# Reading a nanobody interface on a CinA C-terminal domain

A phenylalanine marks this site on the target, a CinA C-terminal domain-containing protein. Its ring sits on a β-strand beside a helix, offering a nonpolar patch amid many charged side chains. The binder is a nanobody (VHH). Every structure and outcome described here is a prediction, and none rests on a binding measurement.

Target sequence: MKKLERLIGKSLREQGLKLALAESCTGGLLSSMITDVAGSSDYFLGSVVAYDNGVKQTELGVKATTLKKYGAVSKETVLEMARGVRKRLQADISAAITGIAGPGGGSHEKPVGLVFIAVSKGRTTEVQRFVFKGGRKSIKKQSAEAALSMLAEALGIKS

Starting nanobody: EVQLVESGGGLVQPGGSLRLSCAASGFFFEFSLMSWVRQAPGKGLEWVATISADSDKTDYVDSVKGRFTISRDNAKKSLYLQMNSLRAEDTAVYYCAKTRMIDDDEIEYYRGQGTLVTVSS

Co-folded model of the target and the binder:
Amino acid sequence: MKKLERLIGKSLREQGLKLALAESCTGGLLSSMITDVAGSSDYFLGSVVAYDNGVKQTELGVKATTLKKYGAVSKETVLEMARGVRKRLQADISAAITGIAGPGGGSHEKPVGLVFIAVSKGRTTEVQRFVFKGGRKSIKKQSAEAALSMLAEALGIKS
Amino acid sequence: EVQLVESGGGLVQPGGSLRLSCAASGFFFEFSLMSWVRQAPGKGLEWVATISADSDKTDYVDSVKGRFTISRDNAKKSLYLQMNSLRAEDTAVYYCAKTRMIDDDEIEYYRGQGTLVTVSS
Repeated sequence: MKKLERLIGKSLREQGLKLALAESCTGGLLSSMITDVAGSSDYFLGSVVAYDNGVKQTELGVKATTLKKYGAVSKETVLEMARGVRKRLQADISAAITGIAGPGGGSHEKPVGLVFIAVSKGRTTEVQRFVFKGGRKSIKKQSAEAALSMLAEALGIKS
Repeated sequence: EVQLVESGGGLVQPGGSLRLSCAASGFFFEFSLMSWVRQAPGKGLEWVATISADSDKTDYVDSVKGRFTISRDNAKKSLYLQMNSLRAEDTAVYYCAKTRMIDDDEIEYYRGQGTLVTVSS
């Protein structure tokens, strides 16, 4: 079975597209998975690990009002993260991840394992909400894998 | 390509039950938001129910709450709709739909060919 990262890289090269990433709870794991593919520098521009809310604002242009009203783990924040990194790095396509990897940090309204992922390409940004099960490392891995699947679909890759 | 094949429709009397099934292929079903939508004769498309990728969250249009149950089996790449206490107004073609949330408030459906449910005495 082919690794999805390799298929994404092949598709980015064939289409002449550049990729940028914005990560929070995954801490760079998605970027690491992308760069595990030899030659990824041909299409991968880089990423911003925006762990702190101030970094989301200054480096990705996430609005202070969005963070105040909806919090860092929200549909609204991840949408701005994806648009922001795409603009900042001048990429053709981006993915962004924000979520609660645990074991703490959850609430009734935002449980541990809540993750929002966005992919921005062309004139649209797709957003999806997940609640992943398992421990901290497992939630981070599932988040990165889900982001890869959303990137693949945005590129026209079939499962 | 996304392929969605609905089944389980038919003729049923009011108060009866049906279970719709949908076989999915050509996309990452286990990471996809899925919905049932329906189209009654001469009407537009109506959203019925949505289920998250992990089945953590389900949501229903008010008219079917308590009567319909959406579920999925990610290992079998299958989506289901259990329909109980059926009424004449439930008569429609029912579609399984891969659902994408786009930008702030837009929803896109990729749907199959549908299965007809007729509720009639």

Numbering runs sequentially along each chain and follows no antibody scheme. In the starting design, that phenylalanine, target F130, meets binder F31 of CDR1 and A53 of CDR2. CDR1 also covers the helix bearing target S149 and E153, while CDR3 pairs its backbone with the strand at target T125 and V127. Each variant is made from the current lead and compared with it, beginning with the starting design.

## The patch around target F130

D54Q, in CDR2, makes the nanobody far more likely to bind, by the model. The aspartate rests against target V131 and hydrogen-bonds to its backbone, whereas the glutamine only brushes V131 and F132. Removing a charge beside these nonpolar residues may lower the cost of shedding water, but the contacts alone do not explain the gain. This variant becomes the current lead.

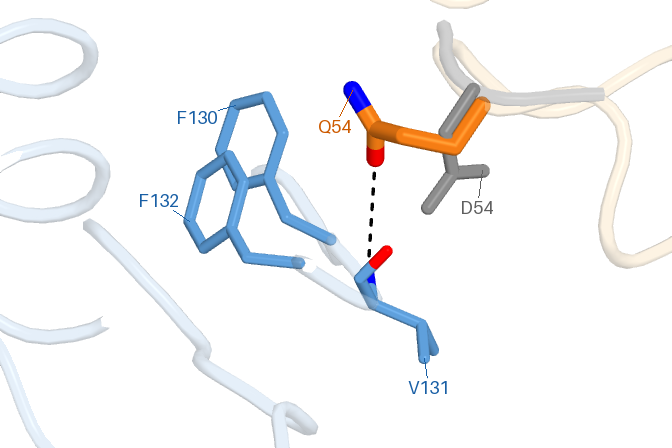
D54Q beside target F130, V131 and F132, with the old side chain in gray, the new one in orange and target residues in blue. Dashes in these pictures mark polar contacts in a single prediction; some don't hold up in repeat predictions, and the text doesn't count them.

With F31P/R100N, predicted binding becomes far less likely. In the lead, binder F31 lies against target F130, A146 and S149, and R100 of CDR3 forms a salt bridge with target E126. The model cannot place the variant reliably, so its contacts are unknown. Proline removes an aromatic ring and constrains the backbone, while asparagine removes a charge. Either could be responsible, and neither is kept.

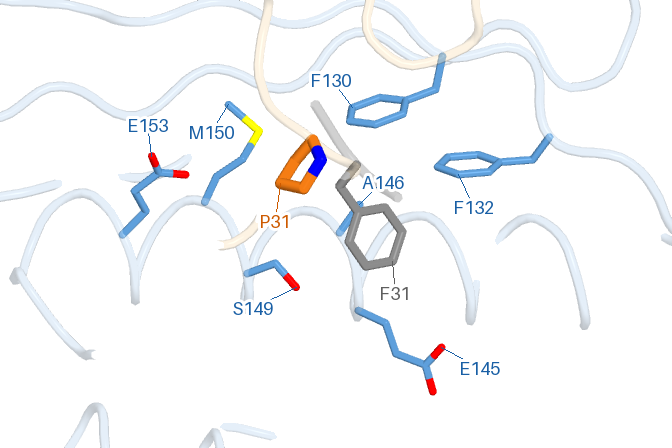
F31P among target residues including F130, F132, E145, A146 and S149.

## The target's C-terminus and the strand from T124 to R129

F27L/E106R changes CDR1 and CDR3 together, and the model finds it far more likely to bind. Binder position 27 keeps its backbone hydrogen bond to S159, the target's last residue. R106 grazes target T124, where the glutamate has no lasting contact.

Other gains appear along CDR1: binder G26 forms a backbone hydrogen bond with target S159, F28 reaches target K158, and F31 reaches target E145. The loop seems to settle more closely, although the credit cannot be divided between the substitutions. Both join the current lead.

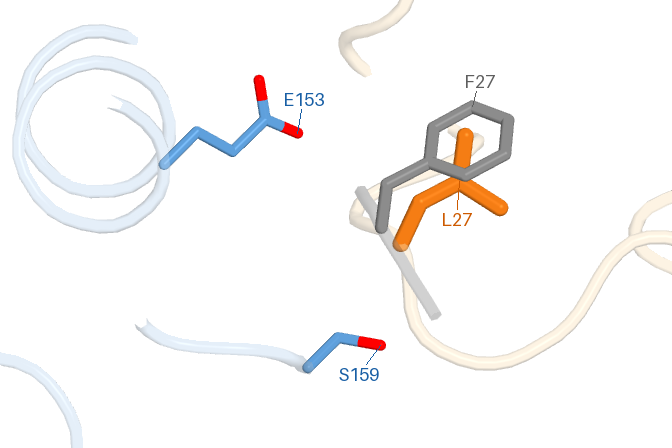
F27L near target E153 and S159.

L33W, in CDR1, leaves the design less likely to bind in the model. The leucine makes only glancing contact with target Q128, while tryptophan leans on target R129 and hydrogen-bonds to its backbone. Added contact is therefore no guarantee of improvement, perhaps because the larger ring is awkward to accommodate. L33 stays.

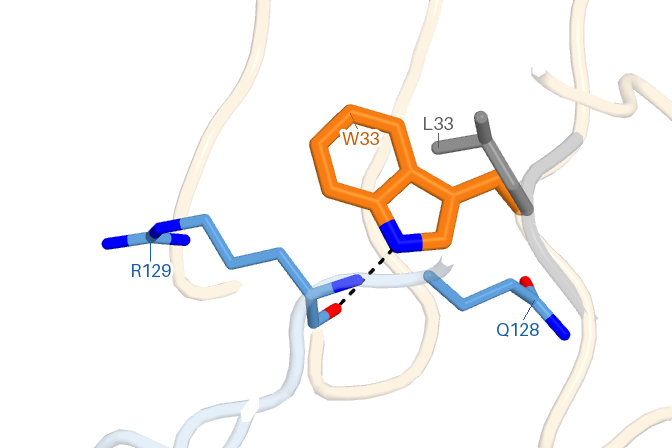
L33W beside target Q128 and R129.

The CDR3 variant I102S is predicted to be far less likely to bind. Isoleucine lies across target T124 and E126, and with serine the model finds no dependable arrangement of the complex. Even polar residues offer carbon surface to a nonpolar neighbor, and the isoleucine may also shelter the backbone hydrogen bonds on either side of it. The lead keeps I102.

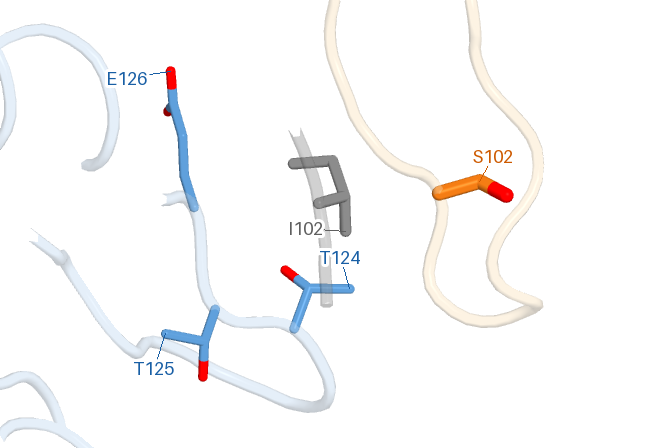
I102S, with the variant laid onto the earlier design's pose, beside target T124, T125 and E126.

R106K leaves the computed likelihood of binding about where it is. The arginine's light touch on target T124 disappears, and lysine finds no regular partner. That touch evidently matters little, though an exchange of two positive residues says nothing about the value of the charge. R106 remains.

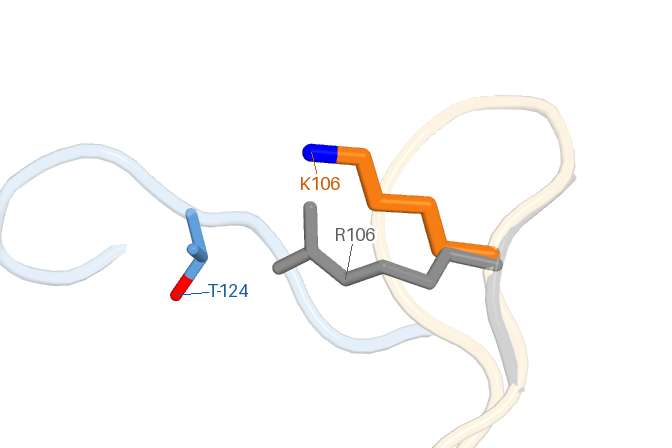
R106K near target T124.

L33H makes binding far less likely, according to the model. Where leucine skims target Q128, histidine hydrogen-bonds to the backbone of target R129, as tryptophan does. Meanwhile, backbone hydrogen bonds are lost between binder G26 and target S159 and between binder F31 and target Q128. Both rings fare worse than leucine, which suggests that an aliphatic side chain here supports CDR1 better. The substitution is dropped.

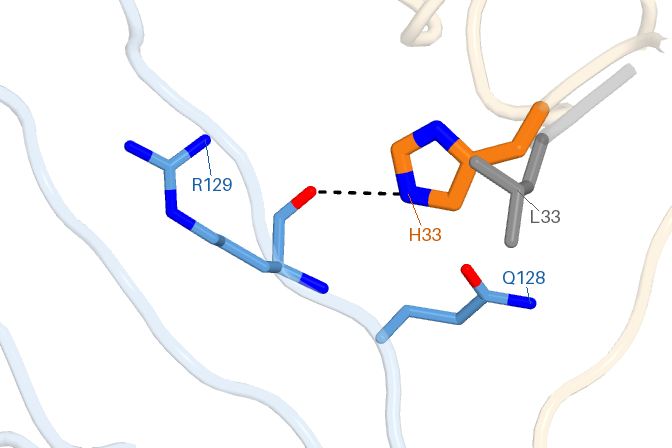
L33H next to target Q128 and R129.

## The helix from target K75 to R83, and the charge at R129

By the model, the CDR3 pair M101I/D104L is more likely to bind. Binder position 101 keeps its main-chain hydrogen bond with target V127. At position 104, aspartate only just reaches target K75 and L79, whereas leucine nestles against K75, E76, L79 and V127.

Leucine plausibly suits this spot between helix and strand, where nonpolar residues adjoin the carbon stems of charged ones. The visible change is at 104, but neither substitution is tested alone. Both pass into the current lead.

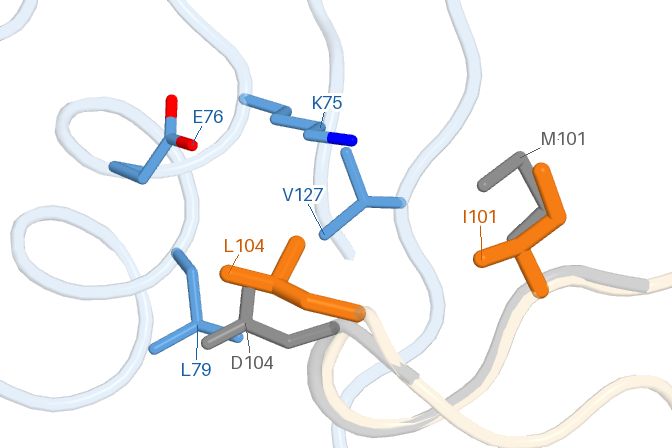
D104L and M101I with target K75, E76, L79 and V127.

K57R, in CDR2, is modelled as about equally likely to bind. The lysine sits at the fringe of target R129, and arginine places its own positive charge close to that residue. Any repulsion appears to cost little, possibly because water screens it. The lead retains K57.

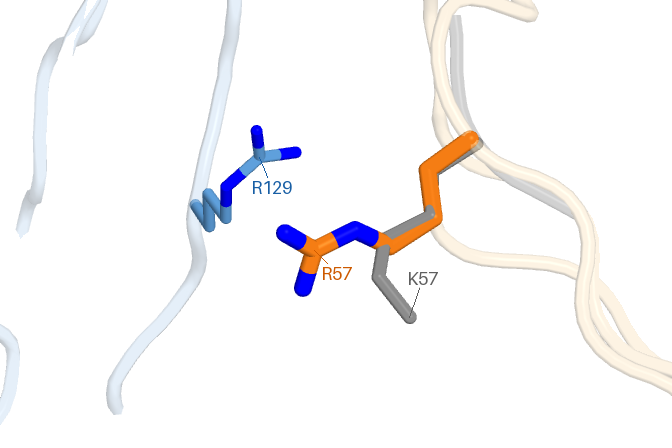
K57R beside target R129.

The charge reversal D103R, in CDR3, gives a design far less likely to bind in the prediction. Aspartate forms a salt bridge with target R83 and hydrogen-bonds to the backbone of target T125 through both its main chain and its side chain. The variant adopts a different pose, with arginine against target E145. A likely reason is that arginine would repel R83 and cannot replace the carboxylate as a hydrogen-bond acceptor. D103 is kept.

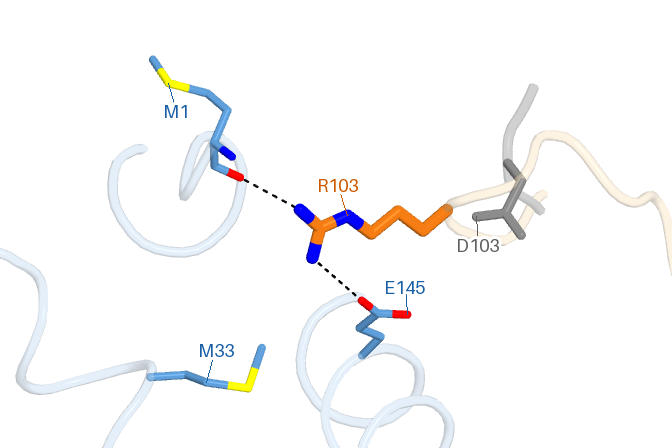
D103R, with the old binder laid onto the new pose, near target M1, M33 and E145.

After D56E, in CDR2, the model rates binding about as likely as before. Glutamate preserves both the salt bridge to target R129 and the contact with target V131. The position appears to tolerate an extra methylene when the charge is conserved. With nothing gained, D56 stays.

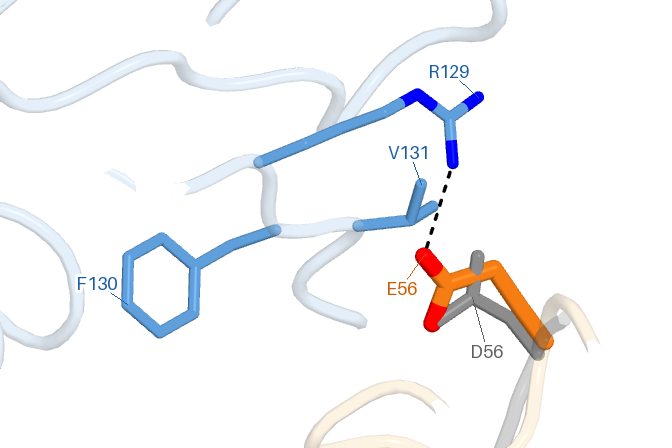
D56E with target R129, F130 and V131.

## CDR1 along the target's last helix and tail

G26Y lowers the predicted likelihood of binding. Glycine pairs its backbone with that of target S159, while tyrosine loses this bond and scarcely meets target E153. Binder L27 gains contact with S159, but binder V2, in the framework, and F28 both let go of target K158. Glycine may permit a backbone shape or a close approach that tyrosine does not, and it remains in the lead.

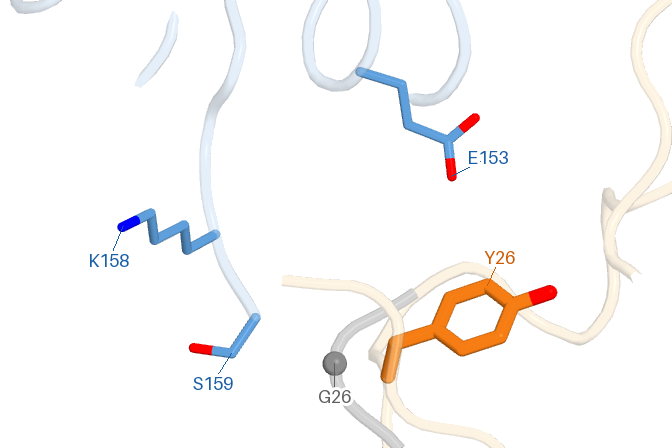
G26Y near target E153, K158 and S159.

L27F/T58I restores the starting residue at 27 and alters CDR2, and the model judges it less likely to bind. Position 27 keeps its backbone bond to target S159, and neither residue at 58 engages the target consistently. Binder F28 gains a backbone hydrogen bond to target E153, but the bond from binder G26 to S159 goes, as do the contacts of binder V2 and F28 with target K158.

This largely mirrors F27L/E106R and suggests that leucine helps seat CDR1 against the tail, although an effect of T58I cannot be excluded. The lead is unchanged.

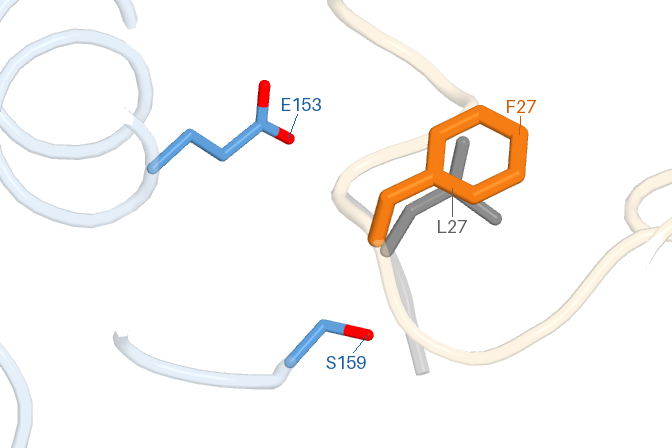
L27F beside target E153 and S159.

For F28T/F31Y, binding is computed to be less likely. Binder F28 spans target L4, S149, A152, E153, K158 and S159, whereas threonine reaches only S149 and E153, with a hydrogen bond to the latter. Y31 keeps the contacts of F31 and adds a hydrogen bond to target E145, and binder K98 gains packing against E153.

At the tail, binder V2 loses target K158, and G26 and L27 lose their bonds to target S159. The new polar contacts apparently fail to offset these losses and the missing ring. Neither substitution is carried forward.

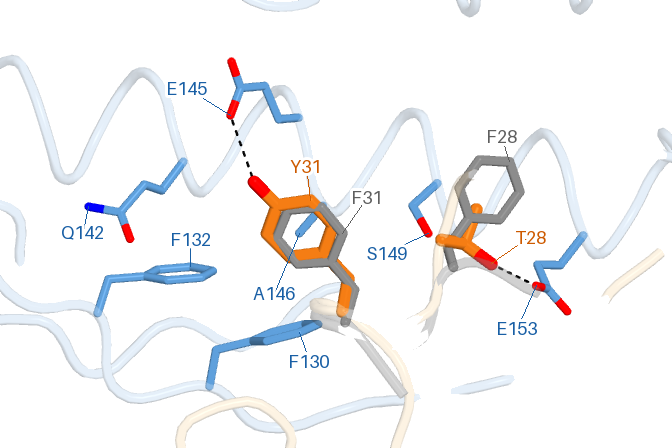
F31Y and F28T with target residues including F130, F132, E145, S149 and E153.

F28T/R100K is less likely to bind, by the model. Threonine again shrinks the broad footprint of binder F28 to target S149 and E153. Lysine at 100 still touches target E126, but its salt bridge moves to E153. Binder E1 and L27 pick up contacts with target K158 and S159 respectively, while the V2 contact and the backbone bonds to S159 vanish again.

Both variants containing F28T point to a need for the ring, though each carries a second substitution. The current lead stands.

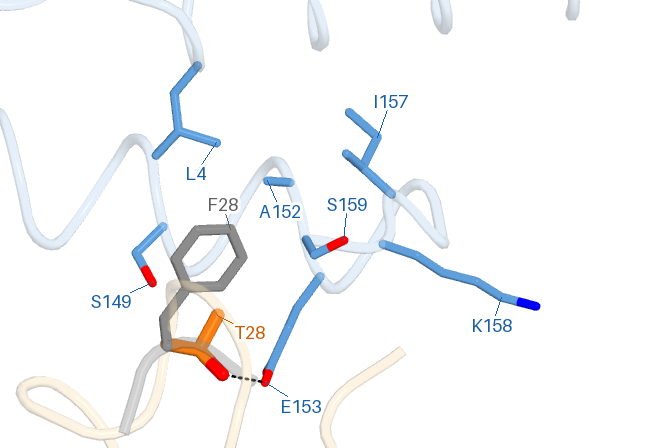
F28T among target L4, S149, A152, E153, I157, K158 and S159.

## The interface as a whole

The best design overall is the start plus F27L/D54Q/M101I/D104L/E106R. The model places its interface with confidence and finds it far more likely to bind than the starting nanobody.

Final sequence: EVQLVESGGGLVQPGGSLRLSCAASGLFFEFSLMSWVRQAPGKGLEWVATISAQSDKTDYVDSVKGRFTISRDNAKKSLYLQMNSLRAEDTAVYYCAKTRIIDLDRIEYYRGQGTLVTVSS

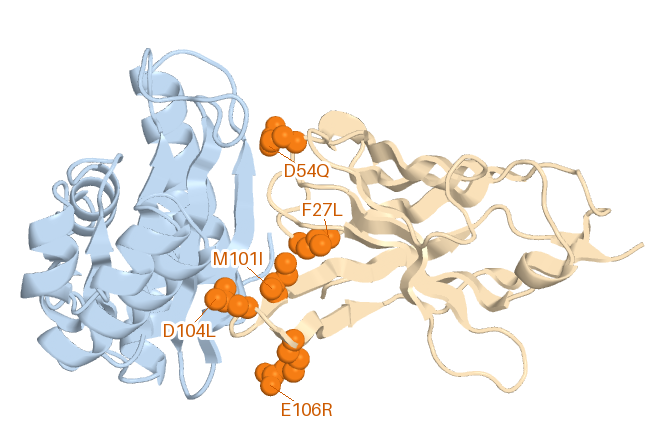
The whole final complex, with the target in pale blue, the binder in pale orange and the side chains that differ from the start as orange spheres.

In CDR1, the predictions favor aromatic rings at binder positions 28 and 31, covering the target's last helix and the F130 patch. They also favor glycine at 26 and probably leucine at 27, where the backbone holds the target's tail. In CDR2, glutamine is preferred to aspartate at 54, and either acidic residue at 56 can pair with target R129.

In CDR3, the favored design pairs its backbone with target T125 and V127. It places nonpolar isoleucine at 102 and aspartate at 103, facing target R83. Arginine at 100 and leucine at 104 also suit their surroundings, though the evidence for each comes from paired substitutions. Binder positions 57 and 106 accept lysine or arginine about equally.

The predictions argue against a positive charge at 103, a small polar residue at 102 or probably 28, and rings at 26 or 33. For this target, they favor preserving nonpolar contact and backbone pairing over trading either for a new side-chain hydrogen bond.